# Mutating a nanobody against a Streptosporangiales ATP-binding protein

The target is an ATP-binding protein from Streptosporangiales, or possibly one domain of it.

Target sequence: MSRSESLAAFLRVQAWRRLDRVESNDDGRNARSALALLDTAAYAACLPDDDPLILMLDEAGCYGPLGCEEFDPGEAATRLIRRWEGGEPHELLLAIPSVIAASG

Starting nanobody: EVKLVESGGGLVQPGGSLRLSCAASGRNIKYYAMGWYRQTPGKQRDLVAGIDDMGSTEYGDSVKGRFTISRDNTKNTVYLQMNSLKPEDTAVYYCAASLLDRLDDESIQYWGQGTQVTVSS

Modelled complex:
């Protein structure tokens, strides 16, 4: 699995988590978040592994050691992703390194 | 739909301790940020303690260091350990569950009925 495919897979898992939370009284927020995350996953799946965004995520520590391409951005970035409710796909990907750096 | 039932309230002397429990039914609390709020008559509900779905905690300034929130997703229960209780902690304590992975007034979907805590000599 490529780094881009691993990122996309991670985003789909978070989108499915939001879909599982959908309730009639949630003002559509869970569904909107799920759609935004799926949109970002589709965007990410099209990126080559040498794309500047993928390289930036690698530098932030989102990928495992040599020979492991699994996307694992840590707790701070996972919170950002789980709370994402809209915006352009590249905005989420650009925010991940900033949140990781701010958490130290 | 989630139903929240608080227990463990009562009368206690200053300096004493109480442990509140919030038993949830319906959906598992693993999907929710959970919290404890308190309210005195004529005032708004204030956040006492919160715990998000990843286990990160936050506390109101007046209870920090004295109260500890925890969750047990396998028992579908949230706890508030209250130590070094003061008369100003007297209030009705409410369990809350969030629609989102954070606690703020706009995100709270479910409230318990509340349990009275009275700290008096």
């Amino acid at each position: 699995m490529s780094r881009s495919e691993s990122l996309a897979a991670f985003l789909r898992v978070q989108a499915w988590r939001r879909l599982d939370r959908v309730e009639s009284n949630d003002d559509g927020r869970n569904a909107r978040s799920a759609l935004a995350l799926l949109d970002t996953a589709a965007y990410a799946a099209c990126l080559p592994d040498d794309d500047p965004l993928i390289l930036m995520l690698d530098e932030a520590g989102c990928y495992g050691p040599l020979g492991c391409e699994e996307f694992d951005p840590g707790e701070a970035a996972t919170r950002l992703i789980r709370r994402w409710e809209g915006g352009e796909p590249h905005e989420l990907l650009l925010a991940i390194p900033s949140v990781i750096a701010a958490s130290g | 739909e989630v139903k929240l039932v608080e227990s463990g309230g009562g009368l206690v002397q200053p300096g004493g301790s109480l442990r509140l429990s919030c038993a949830a039914s319906g959906r598992n609390i693993k999907y929710y940020a959970m919290g404890w709020y308190r309210q005195t008559p004529g005032k708004q509900r204030d956040l006492v303690a919160g715990i998000d779905d990843m286990g990160s905690t936050e506390y109101g300034d007046s209870v920090k260091g004295r109260f500890t929130i925890s969750r047990d997703n396998t028992k579908n229960t949230v706890y508030l350990q209250m130590n070094s209780l003061k008369p100003e902690d007297t209030a009705v304590y409410y369990c809350a569950a969030s629609l989102l992975d954070r606690l703020d007034d706009e995100s709270i979907q479910y409230w318990g009925q509340g349990t009275q805590v009275t700290v008096s000599s």

The site combines helices rich in arginine (Arg17, Arg18, Arg21, Arg29, Arg79, Arg82, Arg83) with loops bearing Glu23, Asn25, Asp26 and Glu85. The nanobody meets it with its three binding loops, CDR1, CDR2 and CDR3. Numbering is sequential along each chain and follows no antibody scheme.

The variants form a ranked series, each compared with the current lead. All structures and binding outcomes here are predicted, not measured.

## Step 1: arginine 102 to glycine

Grafting this CDR3 mutation onto the starting design loosens its predicted grip. Arg102 lies near the target's Arg83, a potentially repulsive pairing, yet the glycine variant cannot be placed reliably on the target. The contacts do not explain the loss, and arginine stays.

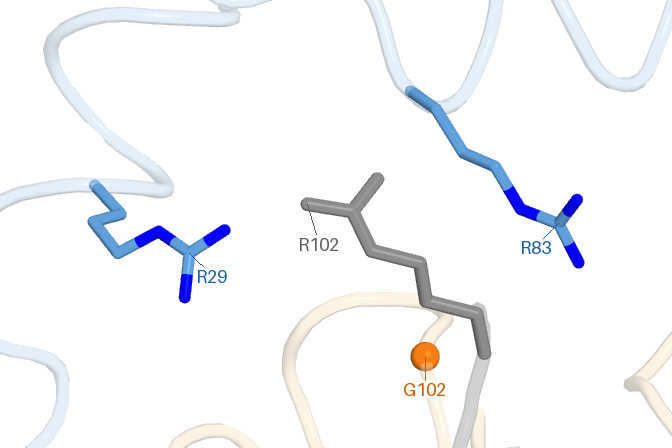
Arginine 102 to glycine near target Arg29 and Arg83, with the old side chain gray, the new one orange and target residues blue. In every panel, a dashed line is a polar contact in that particular model; the description keeps to bonds found in a majority of the models.

## Step 2: arginine 27 to glutamine, aspartate 101 to tyrosine

Once both mutations are in the sequence, affinity is expected to be lower. In CDR1, Arg27 hydrogen-bonds to the target's Asp20 backbone and rests against Glu23. In CDR3, Asp101 forms salt bridges with target Arg17 and Arg21. The variant has no dependable pose and is dropped. Lost charge pairing is a plausible cause, though neither mutation is isolated.

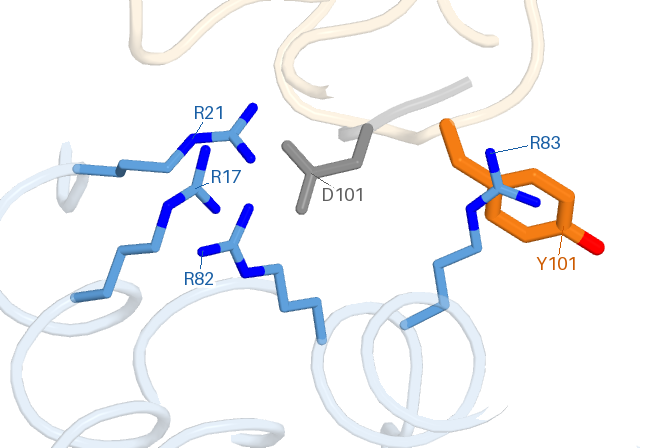
Aspartate 101 to tyrosine, laid onto the earlier design's pose, with target Arg17, Arg21, Arg82 and Arg83.

## Step 3: arginine 102 to tryptophan

The computed outcome of this mutation is a loss of binding. It removes the positive charge beside target Arg83, but leaves the nanobody's placement uncertain. A large ring, like glycine, fails to replace arginine, suggesting that charge or flexible reach matters here. The current lead is unchanged.

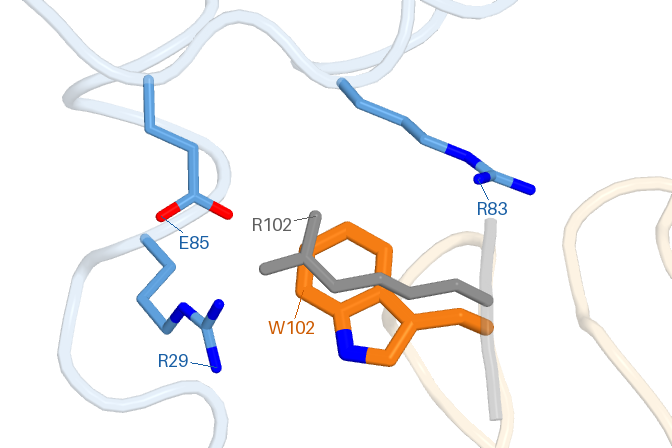
Arginine 102 to tryptophan beside target Arg29, Arg83 and Glu85.

## Step 4: tyrosine 110 to asparagine

With this mutation at the end of CDR3, predicted affinity falls. Tyr110 both hydrogen-bonds to and lies against target Glu23. Asparagine may be too short to do the same, although no trustworthy model of its contacts emerges. Tyrosine is kept.

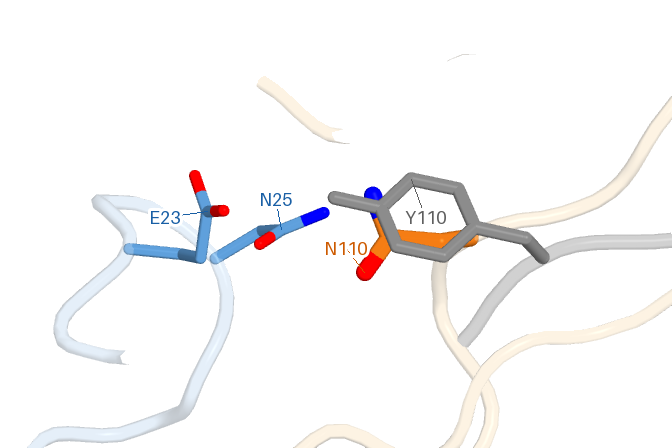
Tyrosine 110 to asparagine beside target Glu23 and Asn25.

## Step 5: aspartate 52 to phenylalanine, leucine 99 to phenylalanine

Adding this pair to the current lead weakens its modelled grip. Asp52 in CDR2 bridges target Arg79 and Arg83, while Leu99 in CDR3 touches target Asp26 and bonds through its backbone to Arg21. No clear binding mode emerges, and the pair is discarded. Either the missing carboxylate or the added bulk could be responsible.

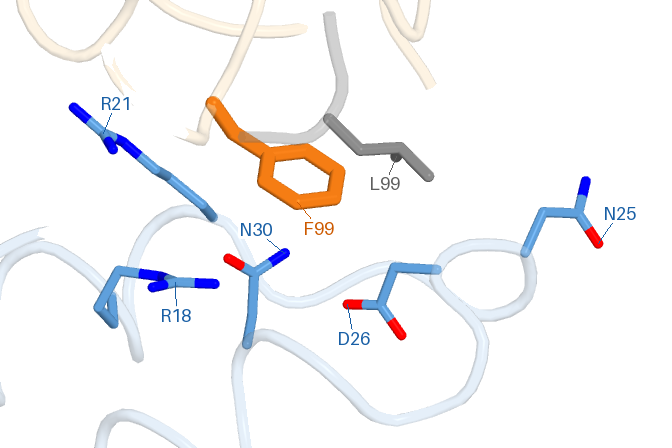
Leucine 99 to phenylalanine among target Arg18, Arg21, Asn25, Asp26 and Asn30.

## Step 6: leucine 99 to asparagine

Once asparagine occupies position 99, predicted affinity is higher. It keeps the backbone bond to target Arg21 and trades packing against Asp26 for hydrogen bonds to Asn30 and the Arg21 backbone. The binder's Ser98 loses its own bond to Arg21. A small polar side chain appears to suit these polar surroundings better than leucine, and this variant becomes the current lead.

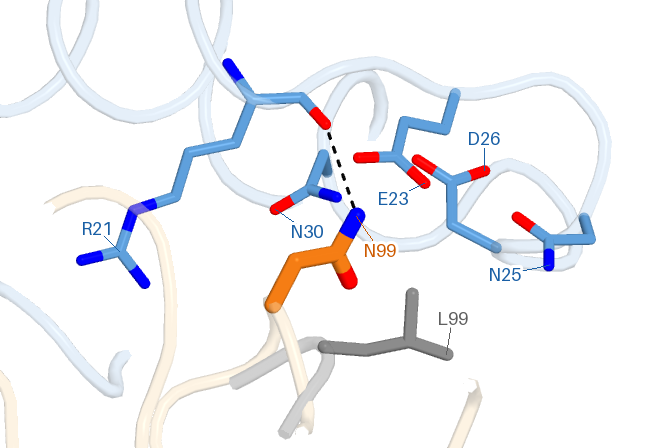
Leucine 99 to asparagine among target Arg21, Glu23, Asp26 and Asn30.

## Step 7: asparagine 99 to serine, arginine 102 to lysine

The outcome of this pair is a predicted gain in binding. Ser99 sits against target Arg21, hydrogen-bonds to Glu23 and Asn30, and bonds through its backbone to Arg18. Lys102 retains the salt bridge to target Glu85 that Arg102 makes in the current lead, and lies against Arg83 instead of bonding to its backbone. The binder's Glu106 and Ser107 also gain bonds to target Arg29. CDR3 may be settling more closely, but the credit cannot be divided. Both mutations carry forward.

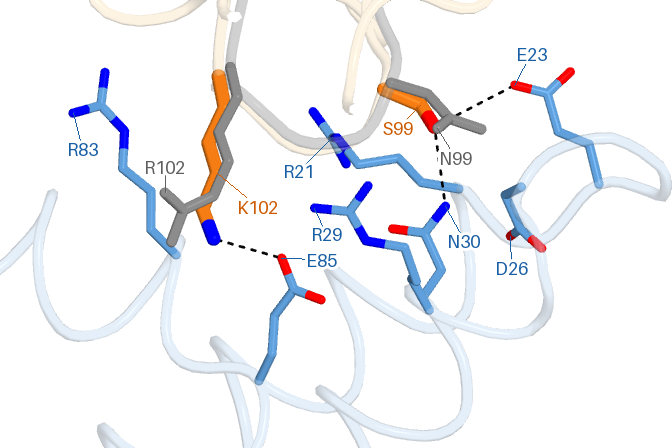
Asparagine 99 to serine and arginine 102 to lysine, with target Arg21, Glu23, Arg29, Asn30, Arg83 and Glu85.

## Step 8: serine 107 to aspartate, tyrosine 110 to aspartate

With these CDR3 mutations, computed affinity falls sharply. Asp107 turns a hydrogen bond with target Arg29 into a salt bridge, but Asp110 puts a negative charge beside target Glu23, where tyrosine had bonded and packed. Given step 4, position 110 is the likelier cause. Neither mutation is kept.

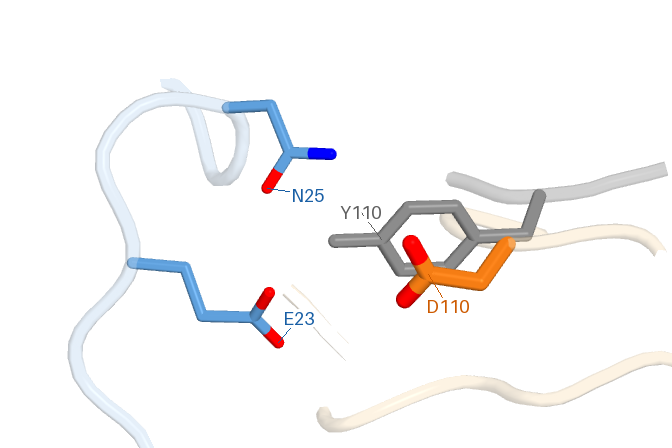
Tyrosine 110 to aspartate beside target Glu23 and Asn25.

## Step 9: arginine 27 to tyrosine, serine 99 to aspartate

Grafting these onto the current lead greatly loosens its predicted grip. Arg27 had bonded to the target's Asp20 backbone, and Ser99 to Glu23 and Asn30. The variant's pose is too uncertain to read, and it is set aside. A carboxylate near target Glu23 may be repelled, but the loss of arginine could matter too.

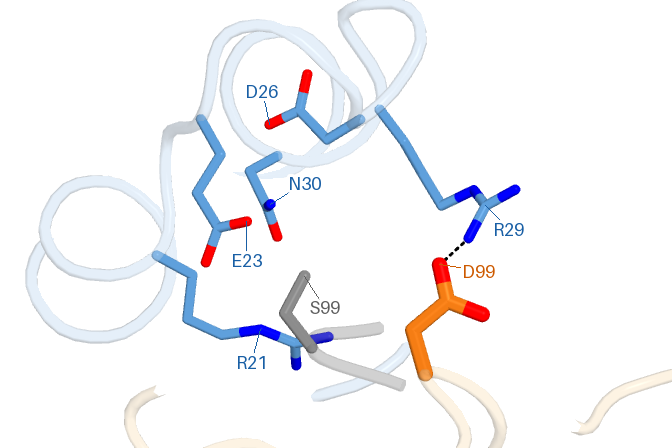
Serine 99 to aspartate among target Arg21, Glu23, Asp26 and Asn30.

## Step 10: serine 99 to phenylalanine

Once phenylalanine is in place, affinity is expected to be much lower. The ring lies against target Asp26 and Arg29, while serine's bonds to Arg18, Glu23 and Asn30 disappear. As with leucine, nonpolar packing seems a poor substitute for hydrogen bonding here. Ser99 stays.

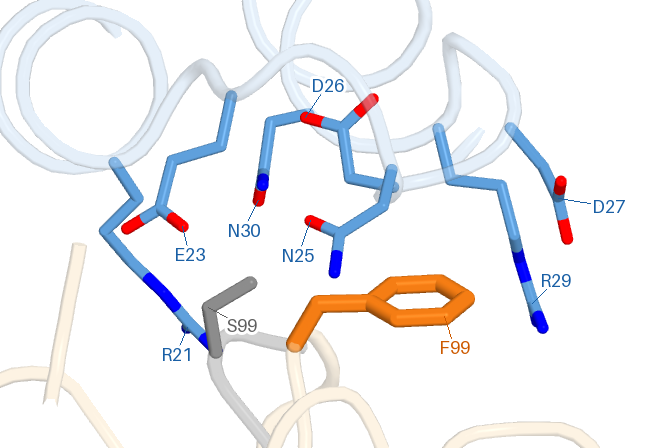
Serine 99 to phenylalanine among target Arg21, Glu23, Asp26, Arg29 and Asn30.

## Step 11: arginine 27 to tyrosine, tyrosine 32 to lysine

The modelled outcome of these CDR1 mutations is a large loss of binding. Tyr32 hydrogen-bonds to and rests on target Glu23, and Arg27 reaches the Asp20 backbone. Lysine could in principle pair with Glu23, but no convincing complex results, and the current lead stands. Arg27 is not tested alone, so its share of the loss is unclear.

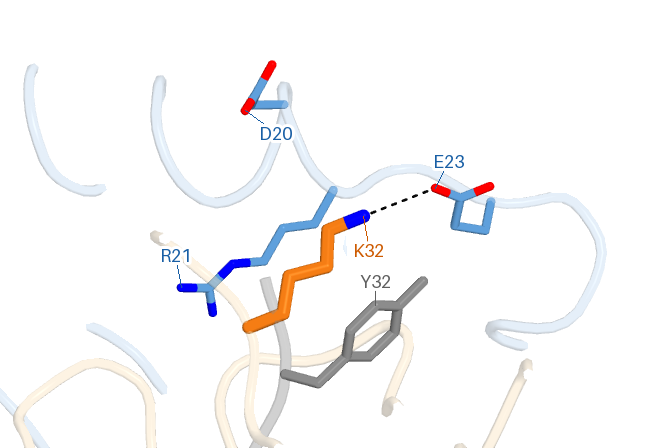
Tyrosine 32 to lysine beside target Asp20, Arg21 and Glu23.

## Step 12: serine 56 to glycine, leucine 100 to isoleucine

With this pair, predicted affinity rises. Gly56 in CDR2 gives up a hydrogen bond to target Arg79, and Ile100 in CDR3 keeps contact with target Arg29 but leaves Asn30. The gains lie elsewhere: the binder's Asp52 regains its salt bridge to target Arg83, and its Met54 and Gln109 meet target Arg79 and Asp26, respectively. The benefit may therefore be an indirect shift in fit, due to either mutation or both. Both join the current lead.

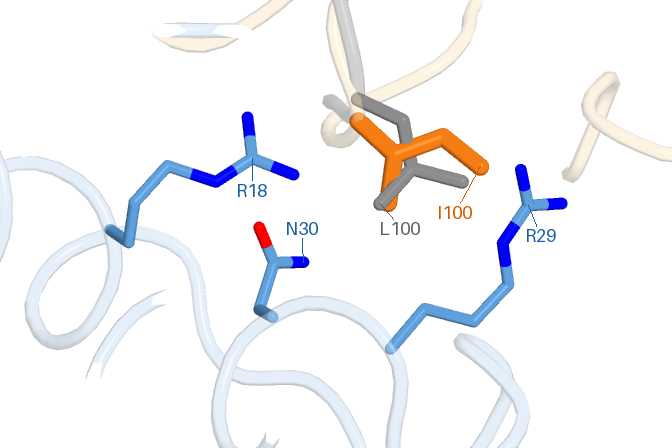
Leucine 100 to isoleucine beside target Arg18, Arg29 and Asn30.

## Step 13: glutamine 109 to tyrosine

Introducing this CDR3 mutation loosens the computed grip. Gln109 hydrogen-bonds to target Glu23 and Asn25, whereas tyrosine lies along Asn25, Asp26 and Asp27 and bonds to the last. The binder's Asp52 and Asp101 also lose salt bridges to target Arg83 and Arg18, respectively. These losses probably outweigh the new contacts, and glutamine stays.

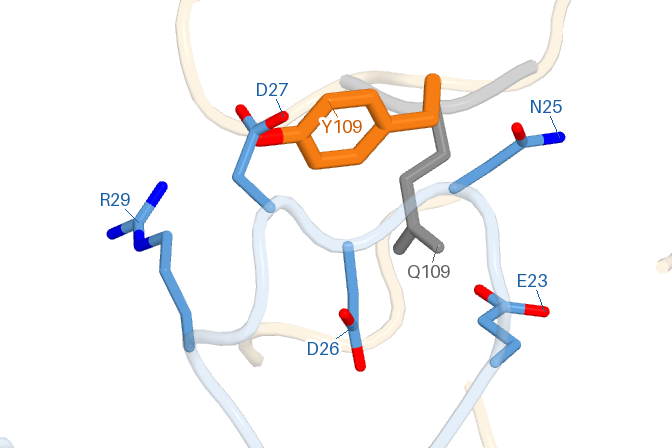
Glutamine 109 to tyrosine beside target Glu23, Asn25, Asp26 and Asp27.

## Step 14: lysine 102 to aspartate

Once this charge reversal is in the sequence, predicted affinity is far lower. Lys102 pairs with target Glu85 despite the nearby Arg29. Aspartate forfeits that bridge and only grazes Arg29. Together with steps 1 and 3, this suggests a preference for a long, positive side chain, even among arginines. Lysine is retained.

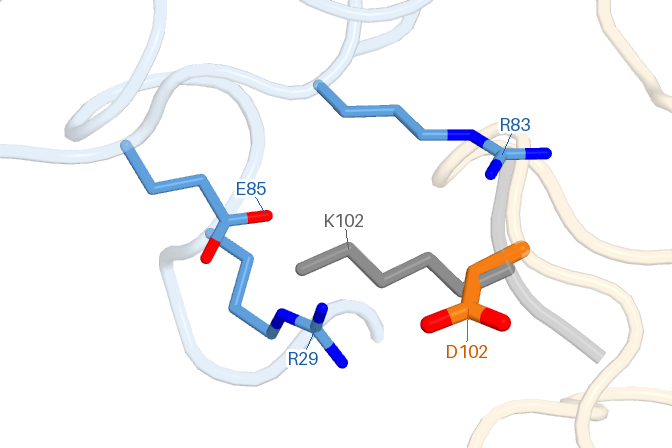
Lysine 102 to aspartate beside target Arg29, Arg83 and Glu85.

## Step 15: isoleucine 100 to tryptophan

The outcome of this mutation is a gain in modelled binding. Isoleucine touches target Arg29, whereas tryptophan also reaches Arg18, Asn30, Ser33, Arg83 and Glu85. The broad indole probably fills space that smaller side chains leave open, and aromatic faces generally pair well with arginine. Although the binder's Tyr31 and Asp101 lose backbone hydrogen bonds, this variant becomes the current lead.

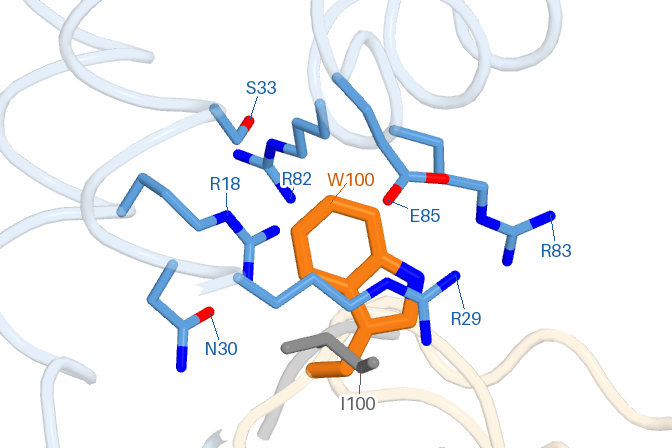
Isoleucine 100 to tryptophan among target Arg18, Arg29, Asn30, Ser33, Arg83 and Glu85.

## Step 16: aspartate 101 to glutamine

With glutamine at 101, expected affinity falls. Asp101 forms salt bridges with target Arg17, Arg18 and Arg83, while glutamine offers only a backbone hydrogen bond to Arg83. This cluster appears to need a countercharge, and aspartate stays.

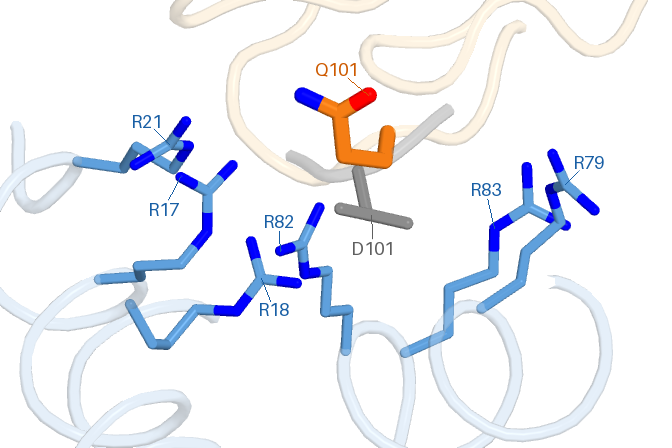
Aspartate 101 to glutamine among target Arg17, Arg18, Arg82 and Arg83.

## The final design

The step 15 variant ranks highest, with predicted binding far better than that of the start. It differs by Gly56, Ser99, Trp100 and Lys102, and its interface is modelled with confidence.

Final sequence: EVKLVESGGGLVQPGGSLRLSCAASGRNIKYYAMGWYRQTPGKQRDLVAGIDDMGGTEYGDSVKGRFTISRDNTKNTVYLQMNSLKPEDTAVYYCAASSWDKLDDESIQYWGQGTQVTVSS

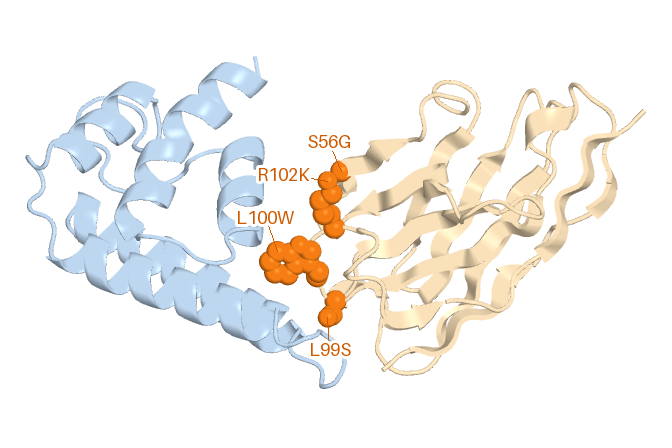
The final complex, with the target pale blue, the binder pale orange and side chains that differ from the start as orange spheres.

## What this target wants from a binder

The predictions favor carboxylates facing the target's arginine-rich helices, supplied by the binder's Asp52, Asp53, Asp101 and Asp104, with Met54 packed alongside. In CDR3 they favor a small, neutral hydrogen-bonding residue at 99, a broad aromatic at 100 and a long, positive side chain at 102, although the final contacts do not fully explain that last preference.

Around the target's Glu23, they favor keeping the binder's Arg27, Tyr32, Gln109 and Tyr110 as polar partners, with only the last two tested individually. They disfavor hydrophobic bulk at 99, neutralizing 101, removing or reversing the charge at 102, tyrosine at 109, and short or acidic side chains at 110. Although the site is rich in positive charge, an added acid must still suit its immediate neighbors.